Scientist: A binder must give a protein surface something in return for the water it displaces: close-fitting cover for hydrocarbon, and hydrogen-bond partners for polar groups. How does that play out on this DUF2922 domain-containing protein from Enterococcaceae?

The target is: MAKKSTMTEVLHLVFSNSSNKETVLKIANPKADLTRDRIEEVMISIIESSIFYWIEDSTVAKEAYIRRVYVDELVSIS

The starting minibinder, of 75 residues, is: MSEEEKKEIAKKIANAIAILGQPDFVELFKNIKPVDDPEFREFVKEFIRLFAKLSGVDAEELLKEFEKLVKEEKQ

This is the structural model for those sequences.
Amino acid sequence: MAKKSTMTEVLHLVFSNSSNKETVLKIANPKADLTRDRIEEVMISIIESSIFYWIEDSTVAKEAYIRRVYVDELVSIS
Amino acid sequence: MSEEEKKEIAKKIANAIAILGQPDFVELFKNIKPVDDPEFREFVKEFIRLFAKLSGVDAEELLKEFEKLVKEEKQ
């Protein structure tokens, strides 16, 4: 049985307000062909929707980044 | 804002997030405003139903989690 290795990607959408409070929305398995413009458009649409409690008049899109985690399973006993 | 316009906004946001990937639904719904406004609650429920459909998950499970969070916010 081959050992199992995994990689996970989580897109972090970071928003901030005038008090420098940050809110992060995490999106797993981000699509491979995402562009900066599309991510930014989504972040702005989220702010305009006001669906989330942390959205205020001062809320802006701050940054977006992908966090990648690699896990090499060195031992698997079954 | 009319009910039809609210549904279109909910569809737009659900589709926009789904274009990016797969959010953690429990964490996402903890961010939703717990509201006494019936029209806004229906907007949020429609958002949850569309999101569940796009993500292939059971909307009833997510709606139960949302109502639980609304109940906790009132305490």

Colleague: The structures here are predicted, and every verdict on binding is computed from them rather than measured. The starting binder, our first working design, has no reliable placement on the target.

Scientist: How does Q22E/I32V, at two binder loop positions, compare with it in affinity?

Colleague: Predicted affinity is about the same, so neither mutation is kept. Binder Glu22 hydrogen-bonds to target Asn29 and the Ala28 backbone, and binder Val32 rests on target Phe52, but these contacts bring no clear gain.

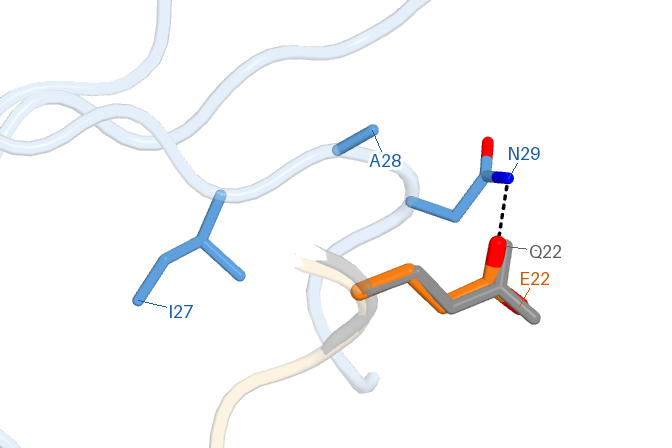
Q22E beside target Ile27, Ala28 and Asn29, with the old side chain gray, the new one orange and target residues blue. Here and below, any dashes link polar atoms that lie close in one sampled model; the discussion ignores those that don't recur across predictions.

Scientist: Does L28F/K33R strengthen, weaken or preserve binding?

Colleague: It preserves it, by this estimate, and is not kept. An aromatic ring in helix 2 and a different positive side chain in the following loop leave the binder's placement uncertain.

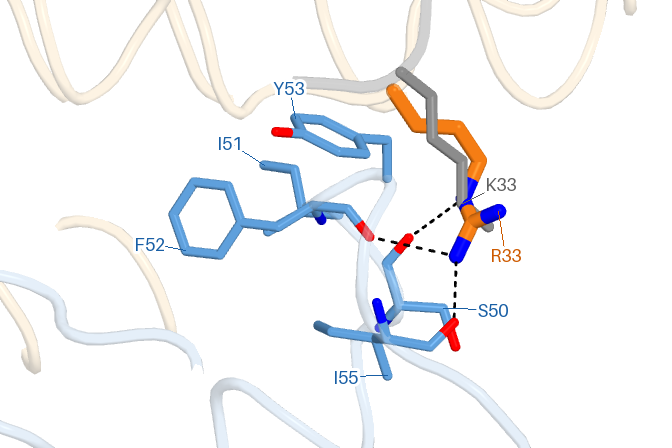
K33R with target Ser50, Ile51, Phe52 and Tyr53.

Scientist: Does I17L/L28K compromise recognition?

Colleague: Yes, predicted recognition suffers, and the pair is dropped. It reshapes a hydrophobic side chain in helix 1 and puts a charge in helix 2. Without a dependable pose, contacts cannot explain the loss.

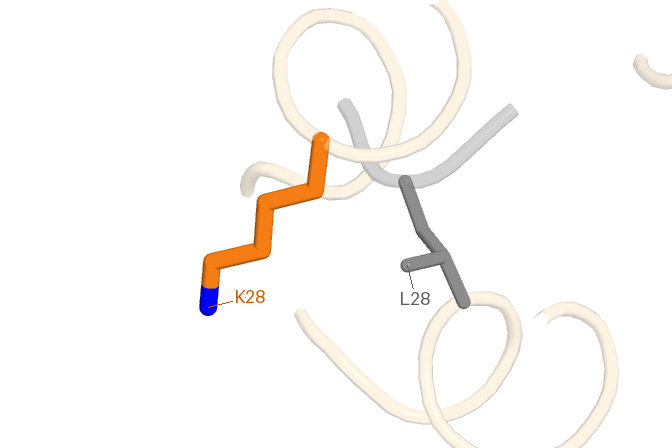
L28K, with the old binder laid onto the new pose and no target residue close enough to draw.

Scientist: With F43I/F47M, is binding tightened or loosened?

Colleague: Seemingly neither, in the prediction. Two rings in helix 3 become aliphatic side chains, no definite binding mode emerges, and the working design stands.

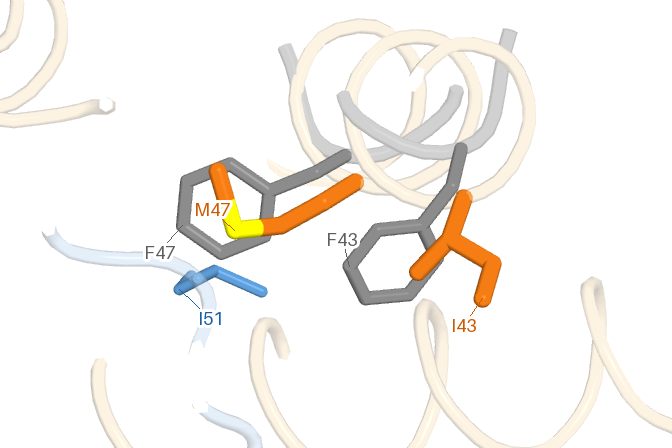
F43I/F47M with target Ile51.

Scientist: How does F43I alone compare with the working design?

Colleague: It matches it closely in computed affinity and is set aside. Removing just this ring also leaves the docking unresolved.

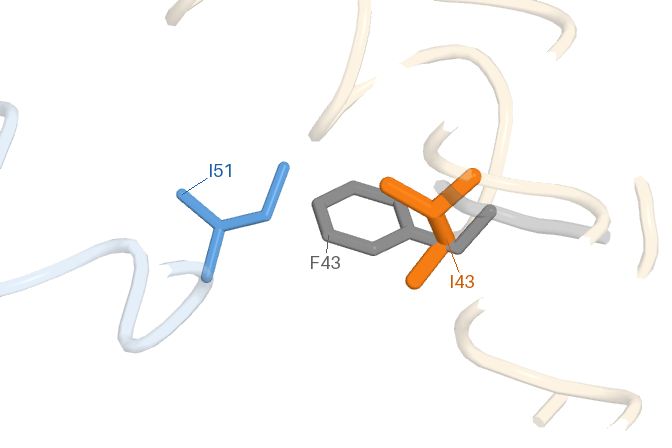
F43I with target Ile51.

Scientist: What is your estimate for I13T/F43I?

Colleague: Binding is predicted to stay much the same, so nothing carries forward. Adding a smaller, polar threonine in helix 1 to that helix 3 mutation still yields no trustworthy contacts.

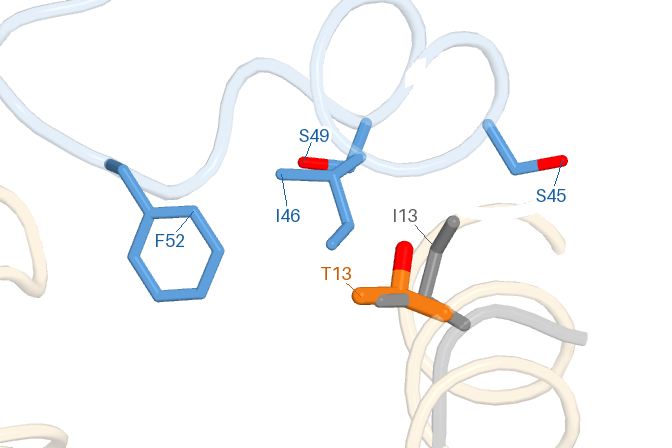
I13T with target Ser45, Ile46, Ser49 and Phe52.

Scientist: Does F40K compromise recognition?

Colleague: No, modelled recognition is essentially unaffected. A helix 3 ring gives way to a flexible, charged side chain, but neither version docks convincingly. We stay with the starting sequence.

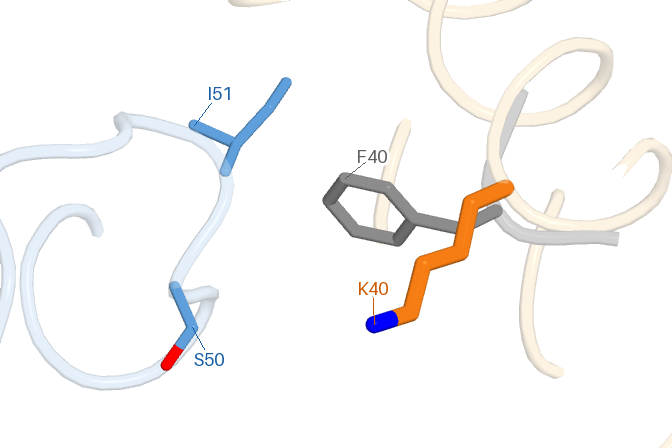
F40K with target Ser50 and Ile51.

Scientist: Does E42V/V44A, also in helix 3, tighten or loosen binding?

Colleague: It tightens it, by the look of the prediction, and becomes the working design, now with a defined pose. Direct contacts hardly explain this: binder Val42 has no consistent partner, and binder Ala44 only grazes target Ile51. The pair may alter how the binder's own helices fit together, though neither mutation can be credited alone.

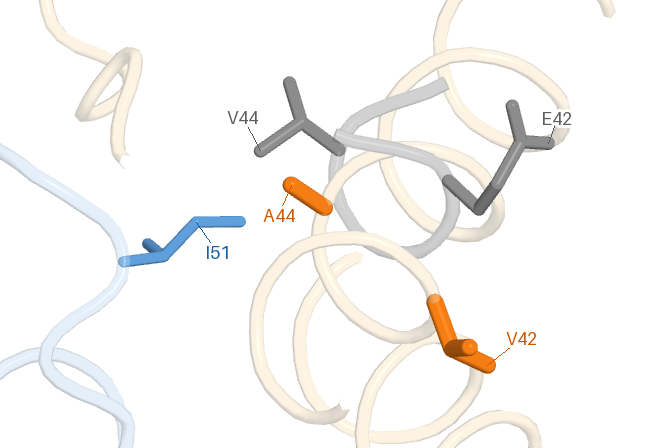
E42V/V44A with target Ile51.

Scientist: How does L20E/Q22M/K33Y/F40D compare with that design?

Colleague: It falls far short in predicted affinity and is discarded, with no reliable pose left. In the working design, Leu20 of helix 1 nestles among target Leu11, Ile27, Leu34, Ile39 and Val42, while binder Phe40 covers target Ile51. Binder loop residues Gln22 and Lys33 form backbone hydrogen bonds with target Ala28 and Ile51, respectively. Placing carboxylates against two hydrophobic patches is probably costly, but four simultaneous mutations leave the cause open.

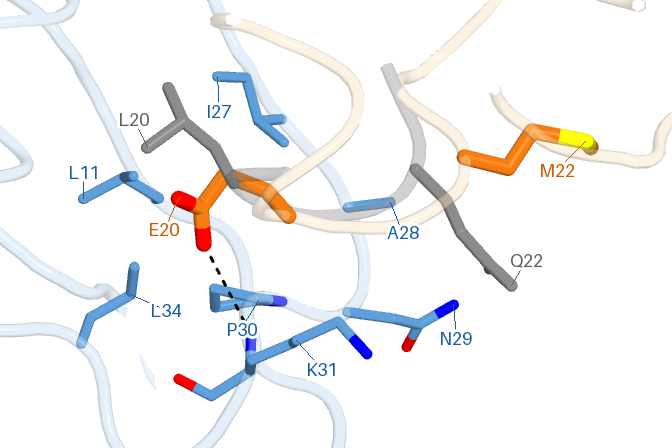
L20E/Q22M with target Leu11, Ile27, Ala28, Asn29 and Leu34.

Scientist: Would I17Y/Q22M strengthen, weaken or preserve binding?

Colleague: It weakens it greatly, by this estimate, and is dropped. The pose again becomes uncertain. Binder Ile17, in helix 1, ordinarily lies against target Ile46, where tyrosine may be too bulky. Methionine, meanwhile, lacks the polar amide of binder Gln22, which hydrogen-bonds to target Asn29. Either could matter.

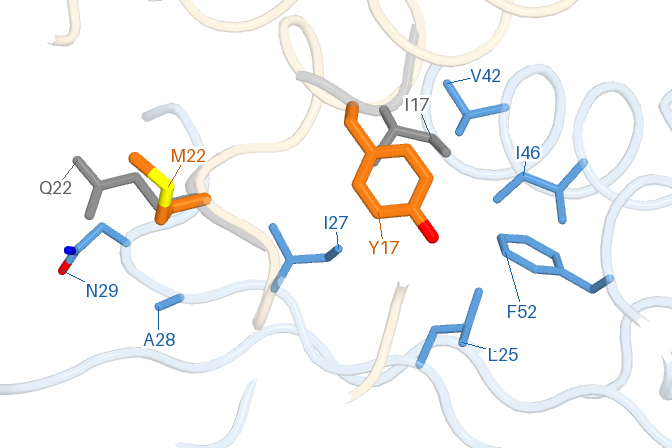
I17Y/Q22M with target Ala28, Asn29, Val42, Ile46 and Phe52.

Scientist: Does L20F compromise recognition?

Colleague: Yes, in the prediction, so leucine stays. Binder Phe20 retains the same hydrophobic neighbors and the backbone hydrogen bond to target Lys31, and also reaches target Leu13 and Arg38. Touching more residues need not mean fitting better; I infer that this pocket suits leucine's branched shape more than a broad, flat ring.

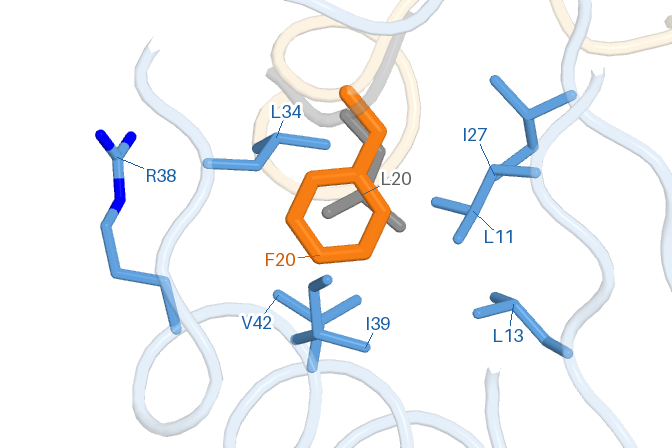
L20F with target Leu11, Leu13, Ile27, Leu34, Arg38, Ile39 and Val42.

Scientist: With I9M, is binding tightened or loosened?

Colleague: Tightened, as modelled, and Met9 joins the working design. Neither side chain at this helix 1 position makes a persistent target contact, so the interface offers no direct explanation.

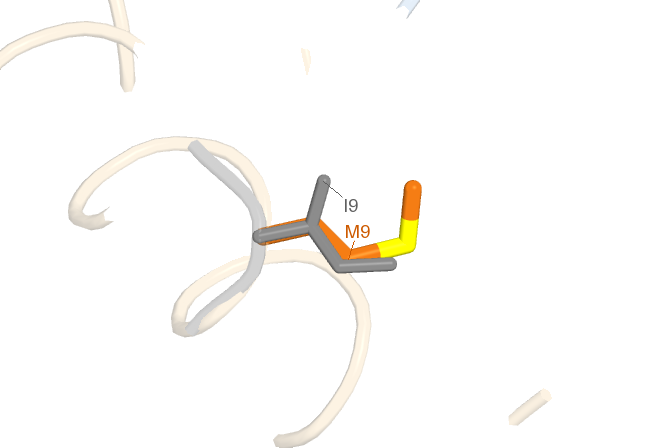
I9M, with no target residue close enough to draw.

Scientist: How does F40K compare on this background?

Colleague: It falls short of the working design in predicted affinity and is not kept. Binder Phe40 rests on target Ile51, whereas lysine merely brushes target Ser50. Binder Lys33 also loses its hydrogen bonds to the target's Ser50 and Ile51 backbone, and binder Asn31 stops packing against target Tyr53. The ring seems to support the neighboring contacts. The same mutation may be neutral in the earlier step because there is no settled interface there to disturb.

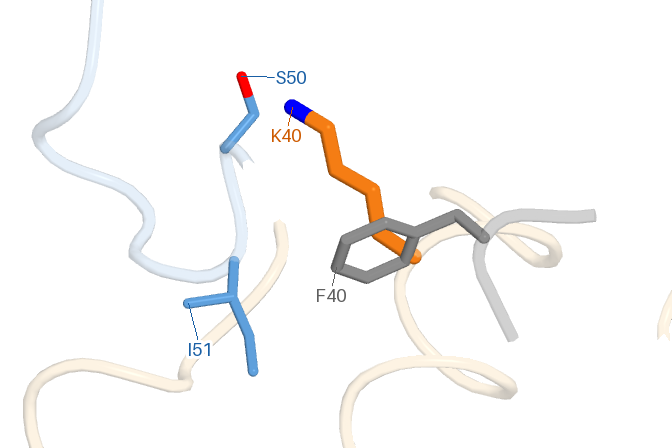
F40K with target Ser50 and Ile51.

Scientist: What do you expect Q22E/F40Y to do to binding?

Colleague: Strengthen it, by this estimate, and both mutations carry forward. Binder Tyr40 keeps a ring against target Ile51 and adds a hydrogen bond to its backbone, as a hydroxyl allows. Binder Glu22 retains glutamine's contacts with target Ala28 and Asn29, while binder Phe43 loses target Ser49. The new bond is a plausible reason for the gain, but this step does not isolate it.

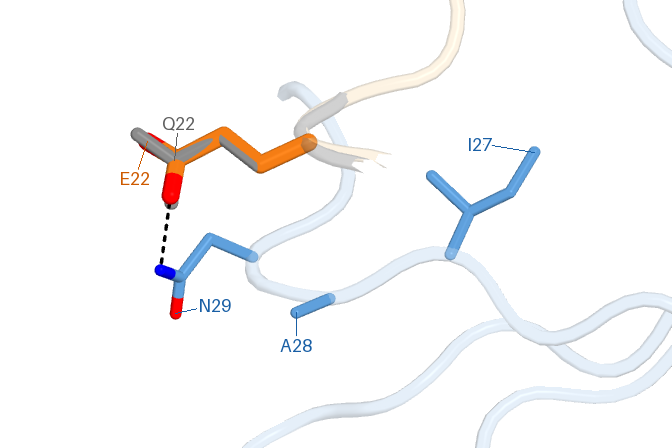
Q22E with target Ile27, Ala28 and Asn29.

Scientist: Does I13Y/E22W compromise recognition?

Colleague: Yes, severely in the prediction, so it is rejected. No dependable pose remains. Binder Ile13 sits against Ser45, Ile46 and Ser49 of the target helix, where tyrosine may not fit. Tryptophan could also disrupt the hydrogen bonds around binder position 22.

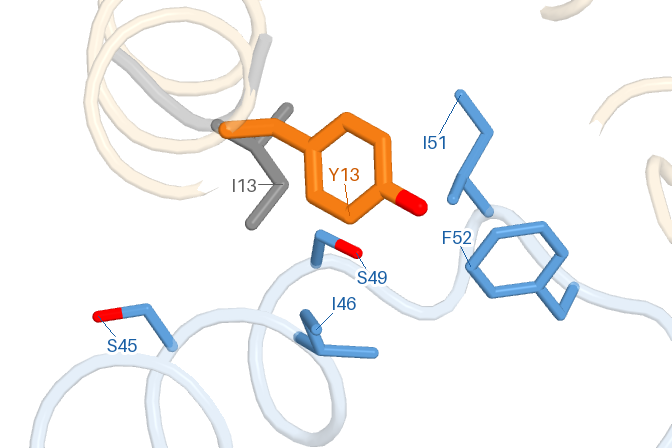
I13Y with target Ser45, Ile46, Ser49, Ile51 and Phe52.

Scientist: Does P23M tighten or loosen binding?

Colleague: It loosens it, as computed, so proline stays. Binder Pro23, in a loop, touches target Ile27; methionine meets target Leu25 instead. Binder Met9 and Glu27 gain contacts with target Ser49 and Lys26, respectively, but binder Glu22, Leu28 and Asn31 lose packing against target Ala28, Phe52 and Trp54. Proline's rigidity probably holds the loop in a more useful shape.

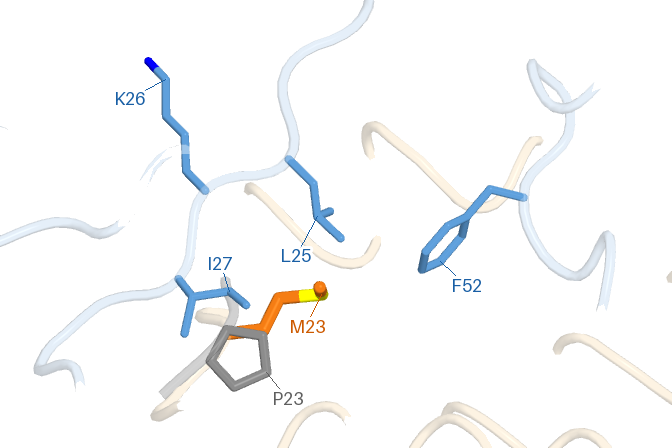
P23M with target Leu25, Lys26, Ile27 and Phe52.

Scientist: How does I13L compare with the working design?

Colleague: It outperforms it in predicted affinity and is adopted. Binder Leu13 keeps target Ile46 and Ser49 while trading Ser45 for Ile51, and binder Phe43 regains target Ser49. Moving the branch point without adding bulk appears to improve the fit against the target helix.

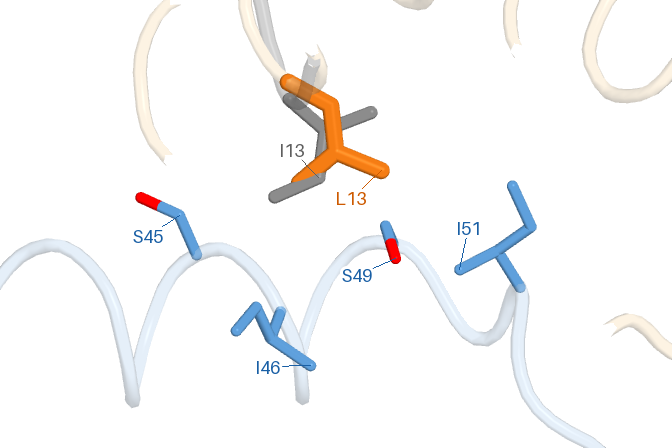
I13L with target Ser45, Ile46, Ser49 and Ile51.

Scientist: Does A16G/I19A/N31R/F47M strengthen, weaken or preserve binding?

Colleague: It strengthens it, by this estimate, and all four enter the working design. In helix 1, Gly16 only skims target Val42, where alanine packs, and Ala19 remains at the fringe. In helix 2, Arg31 gives up asparagine's contacts with target Trp54 but keeps Phe52 and Tyr53, reaches Leu25 and hydrogen-bonds to the Val24 backbone. Binder Met47 still covers target Ile51.

Elsewhere, binder Phe51 gains target Phe52, binder Leu13 shifts from target Ser49 and Ile51 to Ser45, and binder Glu22 loses its packing against target Ala28. Arginine's long reach to the target strand may help, but its share cannot be separated.

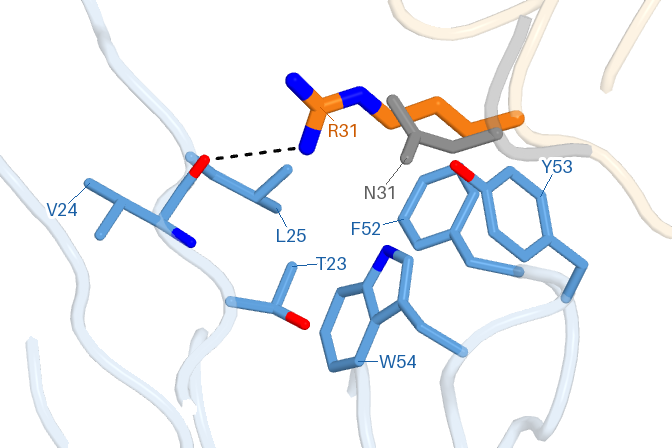
N31R with target Val24, Leu25, Phe52, Tyr53 and Trp54.

Scientist: Does L13F/A19V/L28H/F51L compromise recognition?

Colleague: Yes, predicted recognition drops sharply, and none is kept. The binder no longer has a clear placement. Its Phe13 might crowd target Ser45 and Ile46, and its more polar His28 might poorly replace leucine against target Leu25 and Phe52. Binder Leu51 also removes a ring that meets target Phe52, while binder Val19 adds bulk at the edge. Any of these could contribute.

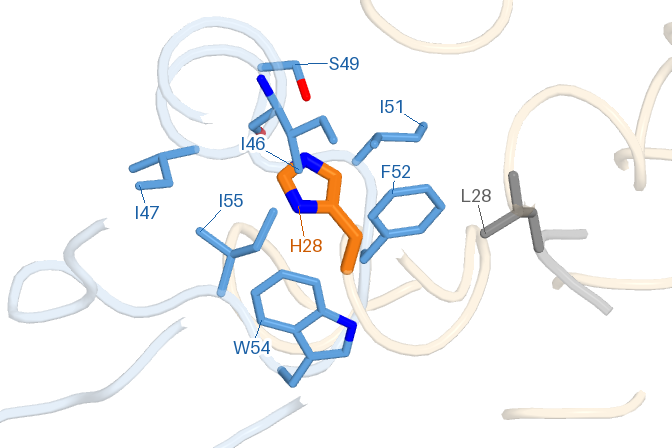
L28H, with the variant laid onto the earlier design's pose, and target Ile46, Ile51, Phe52 and Trp54.

Scientist: Which design is best overall?

Colleague: The one carrying I9M/I13L/A16G/I19A/Q22E/N31R/F40Y/E42V/V44A/F47M. It is predicted to bind far better than the start, with a confidently modelled interface.

Its sequence is: MSEEEKKEMAKKLANGIAALGEPDFVELFKRIKPVDDPEYRVFAKEMIRLFAKLSGVDAEELLKEFEKLVKEEKQ

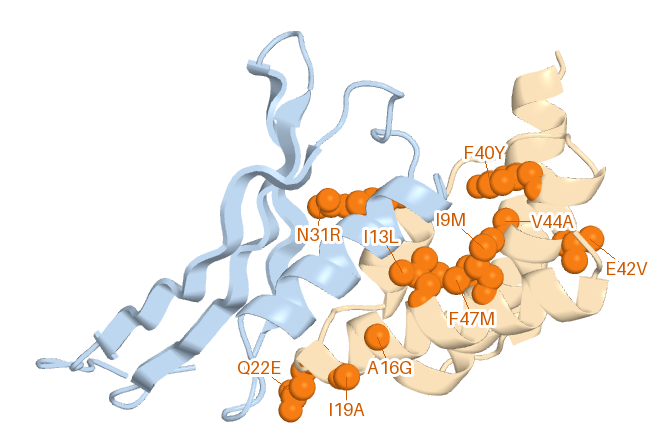
The whole final complex, with the target pale blue, the binder pale orange and side chains that differ from the start as orange spheres.

Scientist: What does this target want from a binder?

Colleague: The predictions favor well-fitted hydrophobic side chains bordered by hydrogen bonds to the target backbone. In binder helix 1, that means aliphatic residues: Leu20 in the pocket around target Ile27, Leu34 and Ile39, with binder Leu13 and Ile17 against target Ile46. Target Ile51 and Phe52 take nonpolar cover from binder Leu28, Ile32, Tyr40, Phe43, Met47 and Phe51. Binder Glu22, Arg31, Lys33 and Tyr40 supply hydrogen bonds, and rigid Pro23 is preferred to methionine. Positions with little target contact can matter too.

The predictions disfavor phenylalanine at binder position 20 and, once the pose is established, lysine at 40. Aromatics at 13 or 17, acids at 20 or 40, methionine or tryptophan at 22, and lysine or histidine at 28 also look risky, though that evidence comes only from combined mutations.